The target is the LysM peptidoglycan-binding domain-containing protein from Halobacteria.

Target sequence: MSEDTREYYDTLVEEEDSPFYDVQRKDLFMFAVGYGRKRAGRVPNSGRHALFNQSSLTEQQEWIIKSVAVYEERDPQVLRDEKLVYKIAREYANGGVEELHSQYVKPGDTLSEITTDIIQMGQGSISSE

Starting minibinder sequence: SKELEKLAKKLEKEAKKLLKKFIKAKKNGDPDADDIGDELIETLAKLVETGLITYITKFAMGAALKNEPGASEKLFFIFFN

Computed backbone of the complex, before any changes:
């Protein structure tokens, strides 16, 4: 799984036809966290090794994954457990990148499909009831 | 996109203040700690949605501009109408 996950990142950022072509892997990671949370779910990493050093994230990126962890655990005290914060983010990114890769390799217009998904994510977030 | 980034930064600052307040309240046994925690969770929920959508939107528009100029116009229309 972790070698497959690395391969998903490589395919998505290195192939010219990909909507993620020439994107830094940490930026794809952040996108995959959001996509995984909305569209896929958490997928455990069997190797448990990060694709990147956690120190490479900006402060804003770190607050986003902290916010995901707090939302997941429904308890702000999760922020004391940095391992759990990054575990949750990695697992959502695994699910997200796996689904993105799946959509990219199937026949069709990947950009239109991902754009539709992004619009639906935005409408769900902005809608208040 | 710049406007959404500014909002995300504002929410980040608010979340930092609430977290500090929550930690102090928990340490002191303040009965308001749970209410502060609920407010922090709500602020962080907004930060998740705003931050990820801003990031996703900026990224998708950049990719669309690179590959298909007509696609970027369509995305712009959808997001702003």
């Amino acid at each position: 799984m972790s070698e497959d996950t690395r391969e998903y990142y490589d395919t998505l950022v290195e192939e010219e036809d990909s909507p993620f072509y020439d994107v830094q892997r940490k930026d794809l990671f952040m996108f995959a966290v959001g996509y995984g949370r909305k569209r896929a779910g958490r997928v455990p990493n069997s190797g448990r090794h990060a694709l990147f050093n956690q120190s490479s994230l900006t402060e804003q990126q770190e607050w986003i994954i902290k916010s995901v962890a707090v939302y997941e655990e429904r308890d702000p005290q999760v922020l004391r457990d940095e391992k759990l914060v990054y575990k949750i983010a990695r697992e959502y990114a695994n699910g997200g990148v796996e689904e993105l890769h799946s959509q990219y390799v199937k026949p069709g217009d990947t950009l239109s499909e991902i754009t539709t998904d992004i619009i639906q994510m935005g409408q769900g977030s902005i809608s208040s009831e | 996109s710049k406007e959404l980034e500014k909002l995300a930064k504002k929410l980040e600052k608010e979340a930092k203040k609430l977290l500090k307040k929550f930690i102090k309240a928990k340490k002191n046994g303040d009965p308001d700690a749970d209410d502060i925690g609920d407010e922090l969770i709500e602020t962080l929920a907004k930060l998740v949605e705003t931050g990820l959508i801003t990031y996703i939107t900026k990224f998708a528009m950049g990719a669309a501009l690179k590959n298909e100029p007509g696609a970027s116009e369509k995305l712009f229309f959808i997001f702003f109408n």

Every structure and outcome here comes from a computer prediction, not from a measurement at the bench.

The first variant makes three substitutions in the binder, K26R in helix 1 and I41L and L47K in helix 2, and comes out behind the starting design in the prediction. Neither design is placed reliably on the target, so contacts cannot explain the loss. L47K is the most drastic change chemically, trading a hydrophobic side chain for a charged one, but its effect cannot be separated from the others.

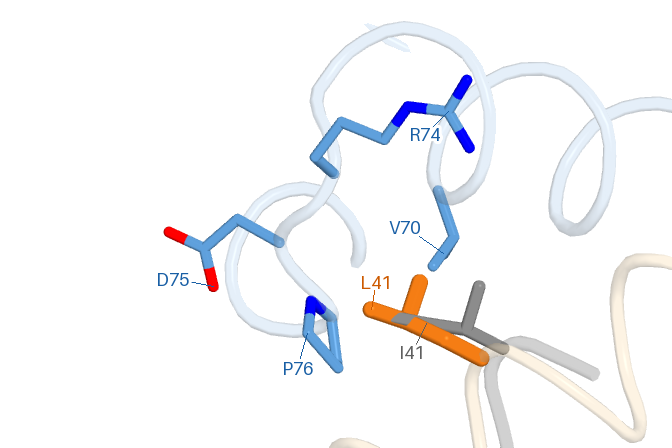
I41L near target V70, R74, D75 and P76, with the old side chain in gray, the new one in orange and the target's residues in blue. Only one of the repeated predictions is pictured each time, with dashes for its possible hydrogen bonds; a bond that most other predictions lack is treated as absent in the text.

With Y55K, in helix 2 of the starting design, the modelled interface deteriorates. A broad aromatic ring gives way to a flexible, positively charged chain. The ring may be useful here, but the binder's position is uncertain both before and after.

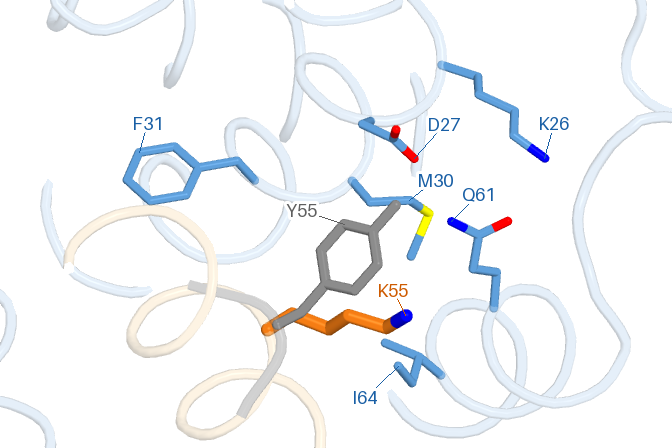
Y55K with target D27, M30, F31, Q61 and I64.

I53L, also in helix 2, leaves the prediction about level with the start. The substitution moves a branch in the side chain while keeping its size and hydrophobicity. The binder still has no well-defined place on the target, and the starting design is retained.

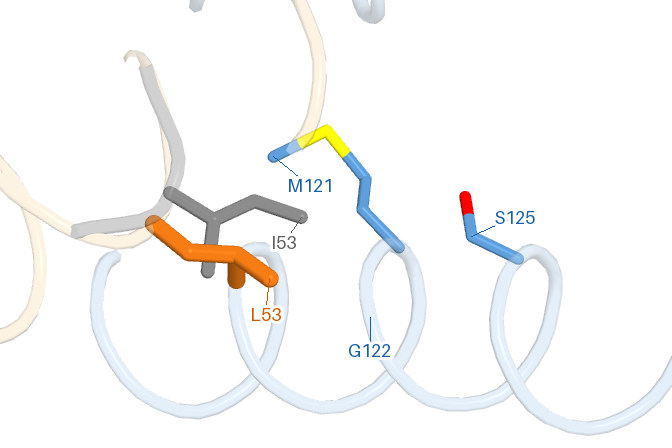
I53L beside target M121, G122 and S125.

The next variant combines I41S, L52I and F59L along helix 2, and it falls behind in the prediction. It makes one hydrophobic position small and polar, reshapes another and removes an aromatic ring. Lost hydrophobic surface is a possible cause, though there are no trustworthy contacts to check this against.

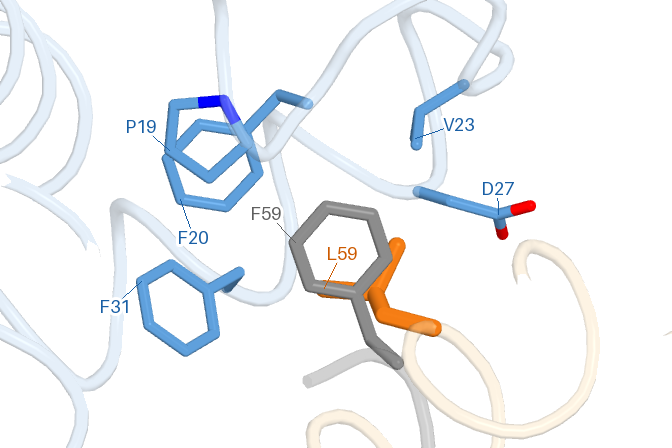
F59L with target P19, F20, V23, D27 and F31.

A45I makes no appreciable difference to the modelled interface. Extra hydrophobic bulk at this helix 2 position leaves the docking as uncertain as before, and the substitution is not kept.

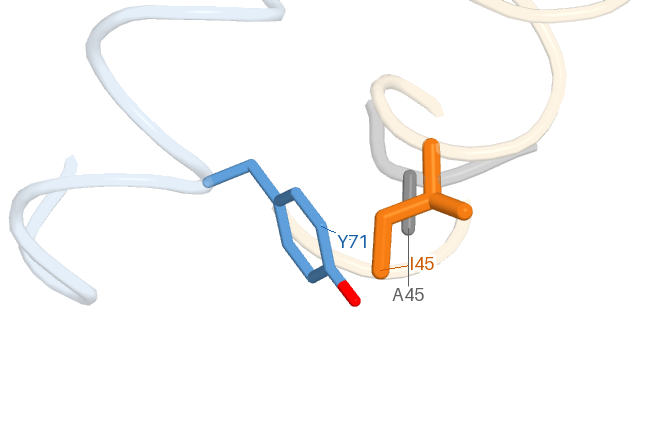
A45I next to target Y71.

E12G, in helix 1, comes out behind the start in the prediction. Glycine removes a negatively charged side chain and tends to loosen a helix. Either effect could matter, and with both placements unresolved, contacts cannot decide between them.

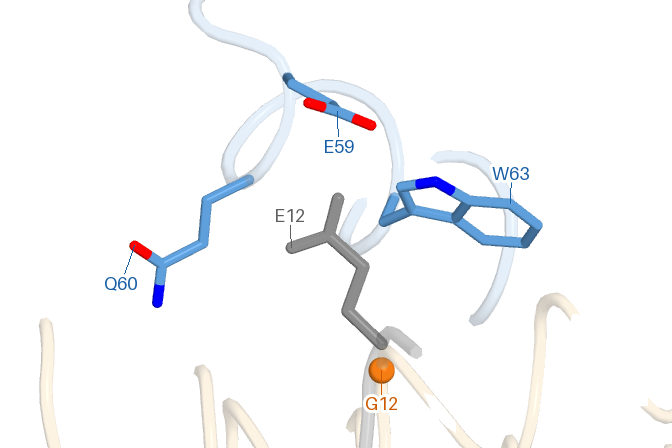
E12G with target E59, Q60 and W63.

With I53M, the modelled interface improves, and this variant becomes the best design so far. The binder now takes a definite position on the target, although its M53 only grazes target G122. So slight a contact does not explain the gain. Since leucine here changed little, methionine's unbranched, flexible chain may be easier to accommodate than either branched one.

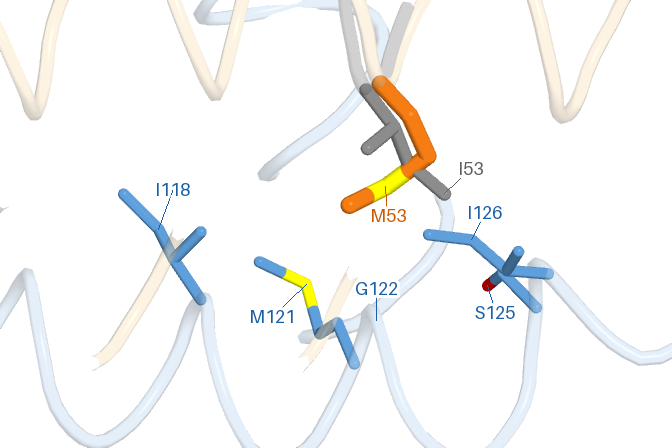
I53M with target I118, M121, G122, S125 and I126.

F22N, made on the design carrying M53, comes out behind in the prediction. Binder F22, in helix 1, rests against target P76 and Q77, and with asparagine there the binder's placement becomes uncertain again. Aromatic rings sit well against proline, and a small polar amide is probably a poor replacement for that nonpolar surface. F22 stays.

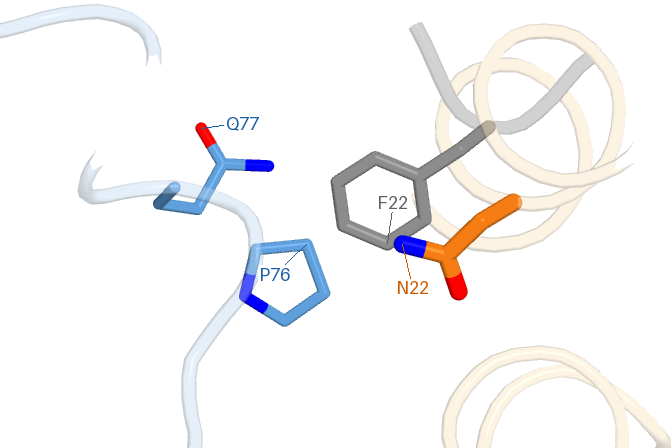
F22N beside target P76 and Q77.

L44A puts the next variant far ahead in the prediction, and it joins I53M in the best design so far. The leucine, in helix 2, contacts target W63, S67 and V70. Alanine keeps S67 and V70, gives up W63, and the binder settles into a different position. A likely reading is that leucine holds the helix away from the target, while a methyl group lets it seat better. A side chain can touch more of the target and still be too large for its place.

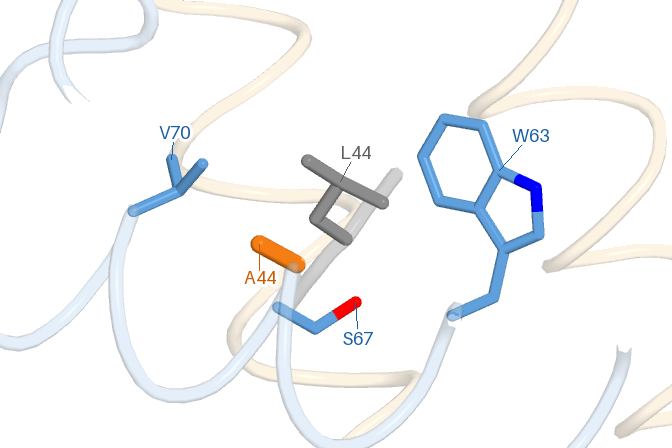
L44A with target W63, S67 and V70.

When I23E, V48A and I56L are made together, the modelled interface improves, and all three are carried into the best design so far. Binder position 23, in helix 1, has no lasting contact with the target in either form. In helix 2, V48 lies against target R37, S67 and V68, whereas A48 lets go of R37 and adds a backbone hydrogen bond to S67. Binder I56 only brushes target F31, but L56 nestles among F31, G34, Y35 and I118, a largely nonpolar patch well suited to leucine. The binder also moves, bringing its L52 against target V33. Both the hydrogen bond and the fuller packing are plausible contributors, but this variant isolates neither.

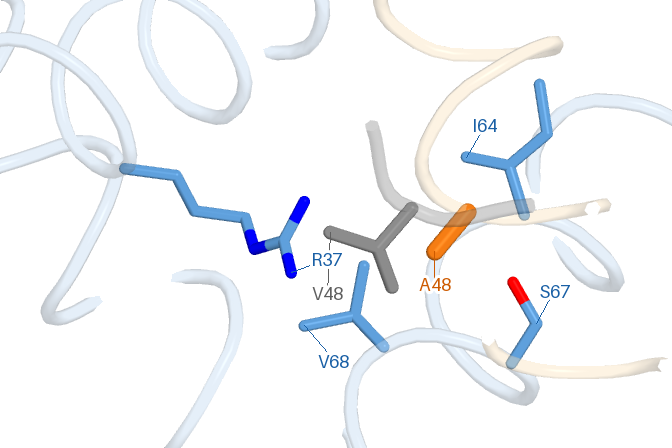
V48A with target R37, I64, S67 and V68.

F22L comes out about even with the best design so far and is not adopted. Leucine keeps the contact with target P76 and loses the one with Q77. Set beside the earlier asparagine result, this suggests that nonpolar surface against the proline matters more than the aromatic ring itself.

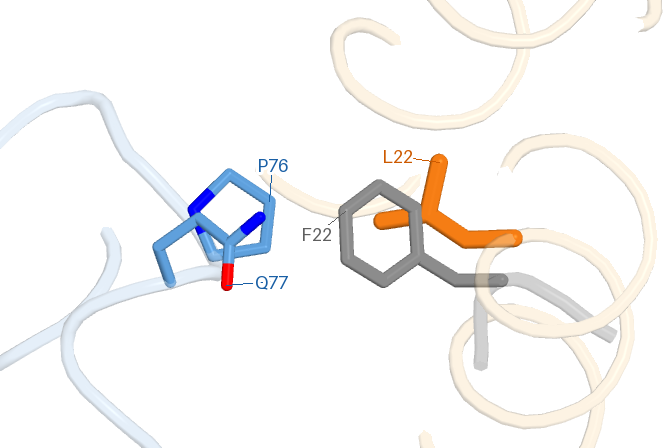
F22L beside target P76 and Q77.

With A48I, the modelled interface holds roughly steady. Isoleucine loses the backbone hydrogen bond to target S67, still contacts S67 and V68, and reaches R37 and Y71. Nearby, binder L52 exchanges target V33 and I64 for F31, Y35 and I118, while binder L47 leaves target W63. The gains and losses appear to cancel. A48 is kept, but the position evidently tolerates a larger residue, which cautions against crediting the earlier gain to V48A alone.

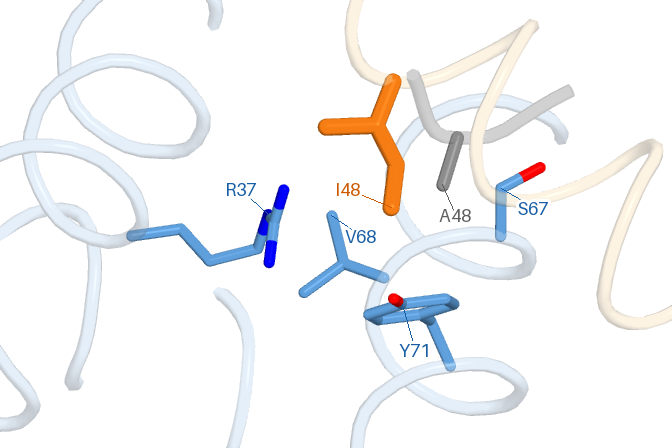
A48I with target R37, S67, V68 and Y71.

The variant carrying K16R, A48V and F59V comes out far behind in the prediction. In helix 1, R16 preserves the lysine's salt bridge to target E59 and its contact with W63. V48 loses the hydrogen bond to target S67 and reaches R37, much as the tolerated isoleucine did. Binder F59, in helix 2, sits in a hydrophobic pocket formed by target P19, F20, F31, L111 and I114, of which valine reaches only F20 and F31. Binder L56 also loses target G34. An underfilled pocket is the most plausible cause, although F59V is not tested alone.

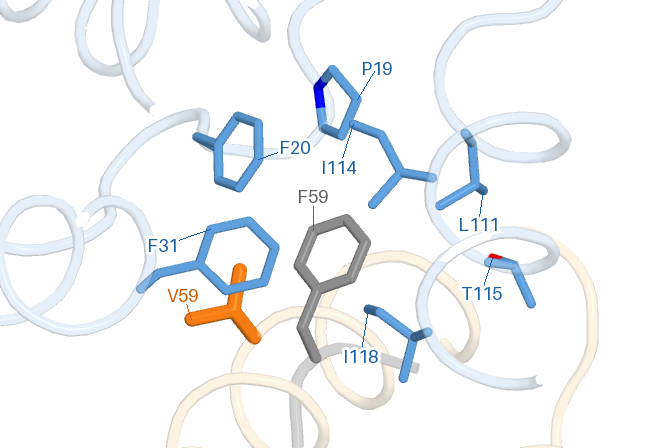
F59V with target P19, F20, F31, L111 and I114.

A44L restores the original leucine, and the modelled interface deteriorates. The side chain regains target W63 alongside S67 and V70, and binder L52 picks up target V68, yet the added contacts bring no net benefit. Alanine has now been favored over leucine in two sequence backgrounds, which strengthens the inference that space is tight here. A44 stays.

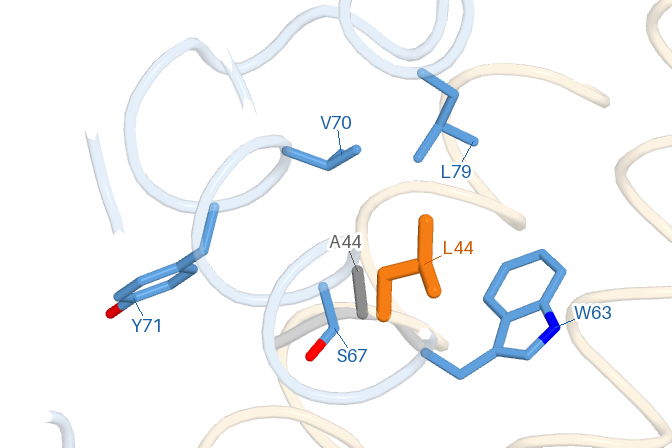
A44L with target W63, S67, V70, Y71 and L79.

Together, L47Q, E49K and L65F fall behind the best design so far in the prediction. In helix 2, L47 lies against target W63 and S67. Glutamine forms a hydrogen bond to S67 but abandons W63, and the backbone hydrogen bond from binder A48 to that serine disappears. E49K reverses a charge, breaking a salt bridge with target K38 and leaving a lysine in glancing contact with target R37, which is also positive. Binder position 65, in a loop, makes no consistent contact either way. The lost salt bridge and the lost tryptophan contact could each contribute, and the new hydrogen bond apparently does not compensate.

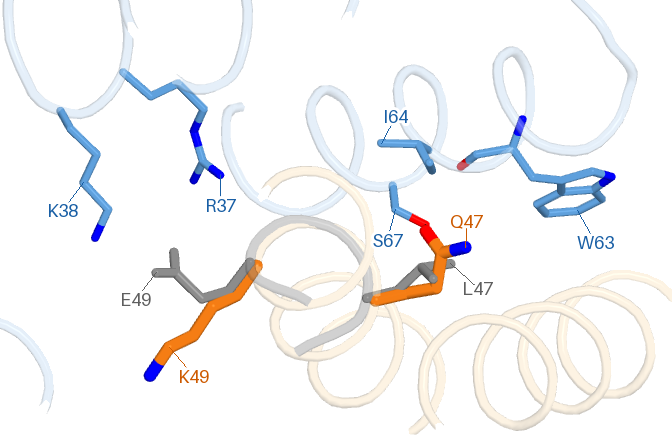
E49K and L47Q with target R37, K38, W63, I64 and S67.

With A15H, in helix 1, the modelled interface deteriorates sharply. Both alanine and histidine contact target W63, but with histidine present, binder L47 no longer does. The larger, more polar ring probably crowds the spot where the two binder helices meet the tryptophan. A substitution can keep its own contact while costing a neighbor one.

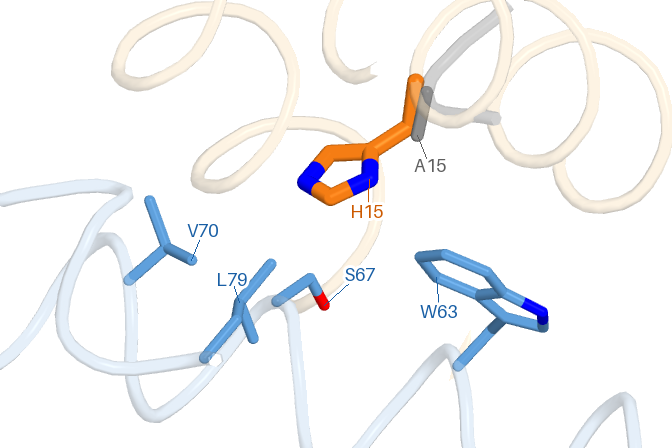
A15H with target W63, S67, V70 and L79.

G37P, in helix 2, comes out far behind in the prediction. Glycine only skims target P76, while proline presses against it, and binder F22 loses both P76 and Q77. The new ring may displace the phenylalanine from its partners. Proline also lacks the backbone NH used in helical hydrogen bonds, so it may distort the binder itself.

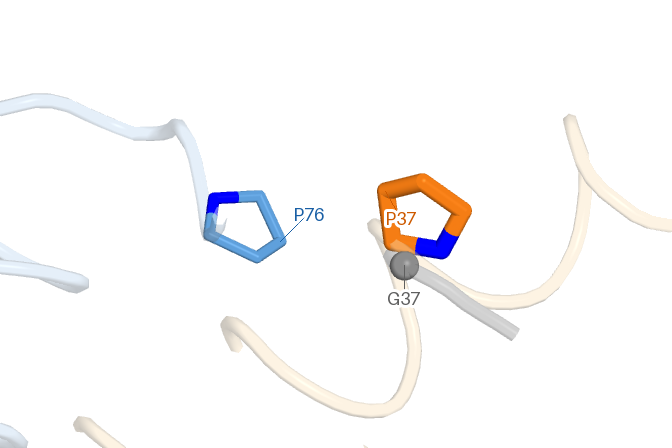
G37P beside target P76.

Combining T43V, Y55K and F59K in helix 2 brings a large deterioration in the modelled interface. Position 43 has no persistent target contact before or after. Binder Y55 lies against target M30 and Q61 and forms a hydrogen bond to Q61, whereas K55 only grazes target T58, Q60 and I64. Binder K59 gives up the pocket that phenylalanine fills, keeping just a faint contact with target V23, and the binder changes position. Burying a charge among nonpolar residues is costly, which may explain the vacated pocket. The result agrees with the earlier losses involving positions 55 and 59, though their shares cannot be separated here.

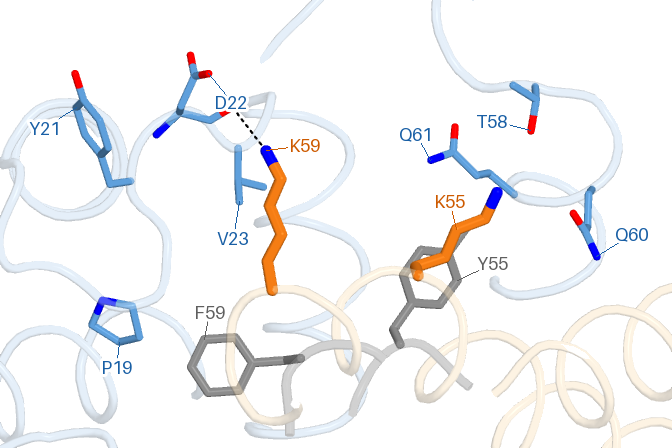
F59K and Y55K with target P19, V23, T58, Q60 and Q61.

The variant with A48M, E49G and I78G comes out behind in the prediction. M48 keeps the backbone hydrogen bond to target S67 and the contacts with S67 and V68, and it adds R37 and Y71. The glycines remove the salt bridge from binder E49 to target K38 and the hydrophobic contact from binder I78, in helix 3, to target I119. They may also weaken their helices. Since position 48 has already accepted isoleucine, the glycines are the likelier cause, but none of the three is isolated.

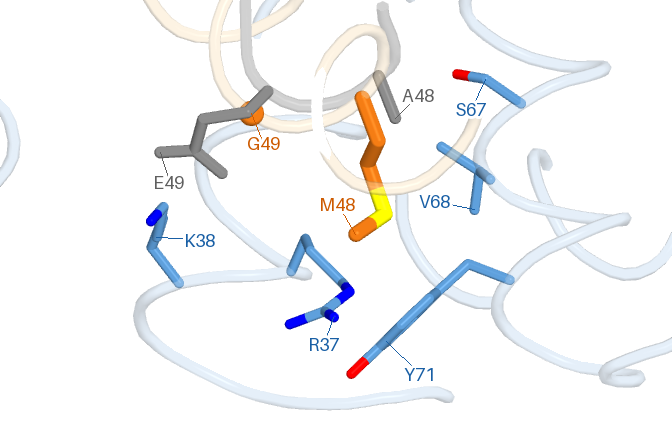
A48M and E49G with target R37, K38, S67, V68 and Y71.

The best design overall carries I23E, L44A, V48A, I53M and I56L. It comes out far ahead of the start in the prediction, and its interface is modelled with confidence.

Final sequence: SKELEKLAKKLEKEAKKLLKKFEKAKKNGDPDADDIGDELIETAAKLAETGLMTYLTKFAMGAALKNEPGASEKLFFIFFN

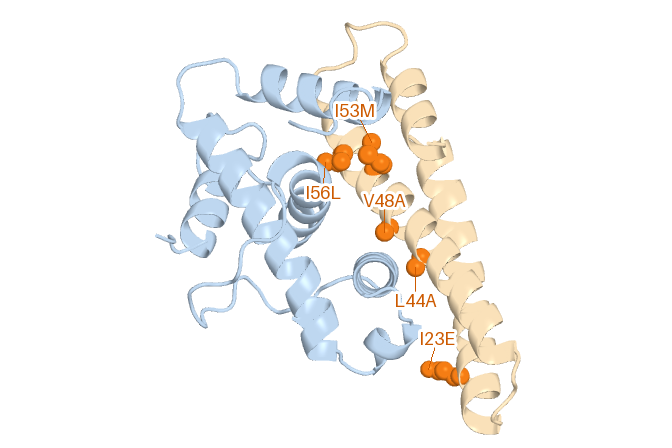
The whole final complex, with the target in pale blue, the binder in pale orange and the side chains that differ from the start as orange spheres.

Against this target, the predictions favor a mostly hydrophobic face on binder helix 2, with large side chains where the target has room for them. Binder F59 fills the pocket of target P19, F20, F31, L111 and I114. Binder L56 covers the adjoining patch at target F31, G34, Y35 and I118, and binder L52 lies along target V33, G34, R37 and I64. At binder position 55, tyrosine supplies both a broad surface against target M30 and a hydrogen bond to Q61. An acidic residue at binder position 49 pairs with target K38, and L75 and I78 in helix 3 cover target I119. Support for most of these comes from modelled contacts and combined substitutions, so their individual weights are uncertain.

Single substitutions give clearer guidance. The predictions favor alanine at binder position 44, facing target S67 and V70, and at position 15, facing target W63. Binder L19 and L47 also surround that tryptophan, as does K16, which forms a salt bridge to target E59. Binder position 22 does best with a sizeable nonpolar residue against target P76, either phenylalanine or leucine. Position 48 accepts alanine or isoleucine, and position 53 favors methionine for reasons the contacts leave open.

The changes to avoid, according to these predictions, are added bulk at binder positions 15 and 44, proline at 37, a small polar residue at 22, lysine at 55 and, judging from the starting design, glycine at 12. The combined variants also argue against shrinking or charging F59, making L47 polar, and removing or reversing the charge of E49.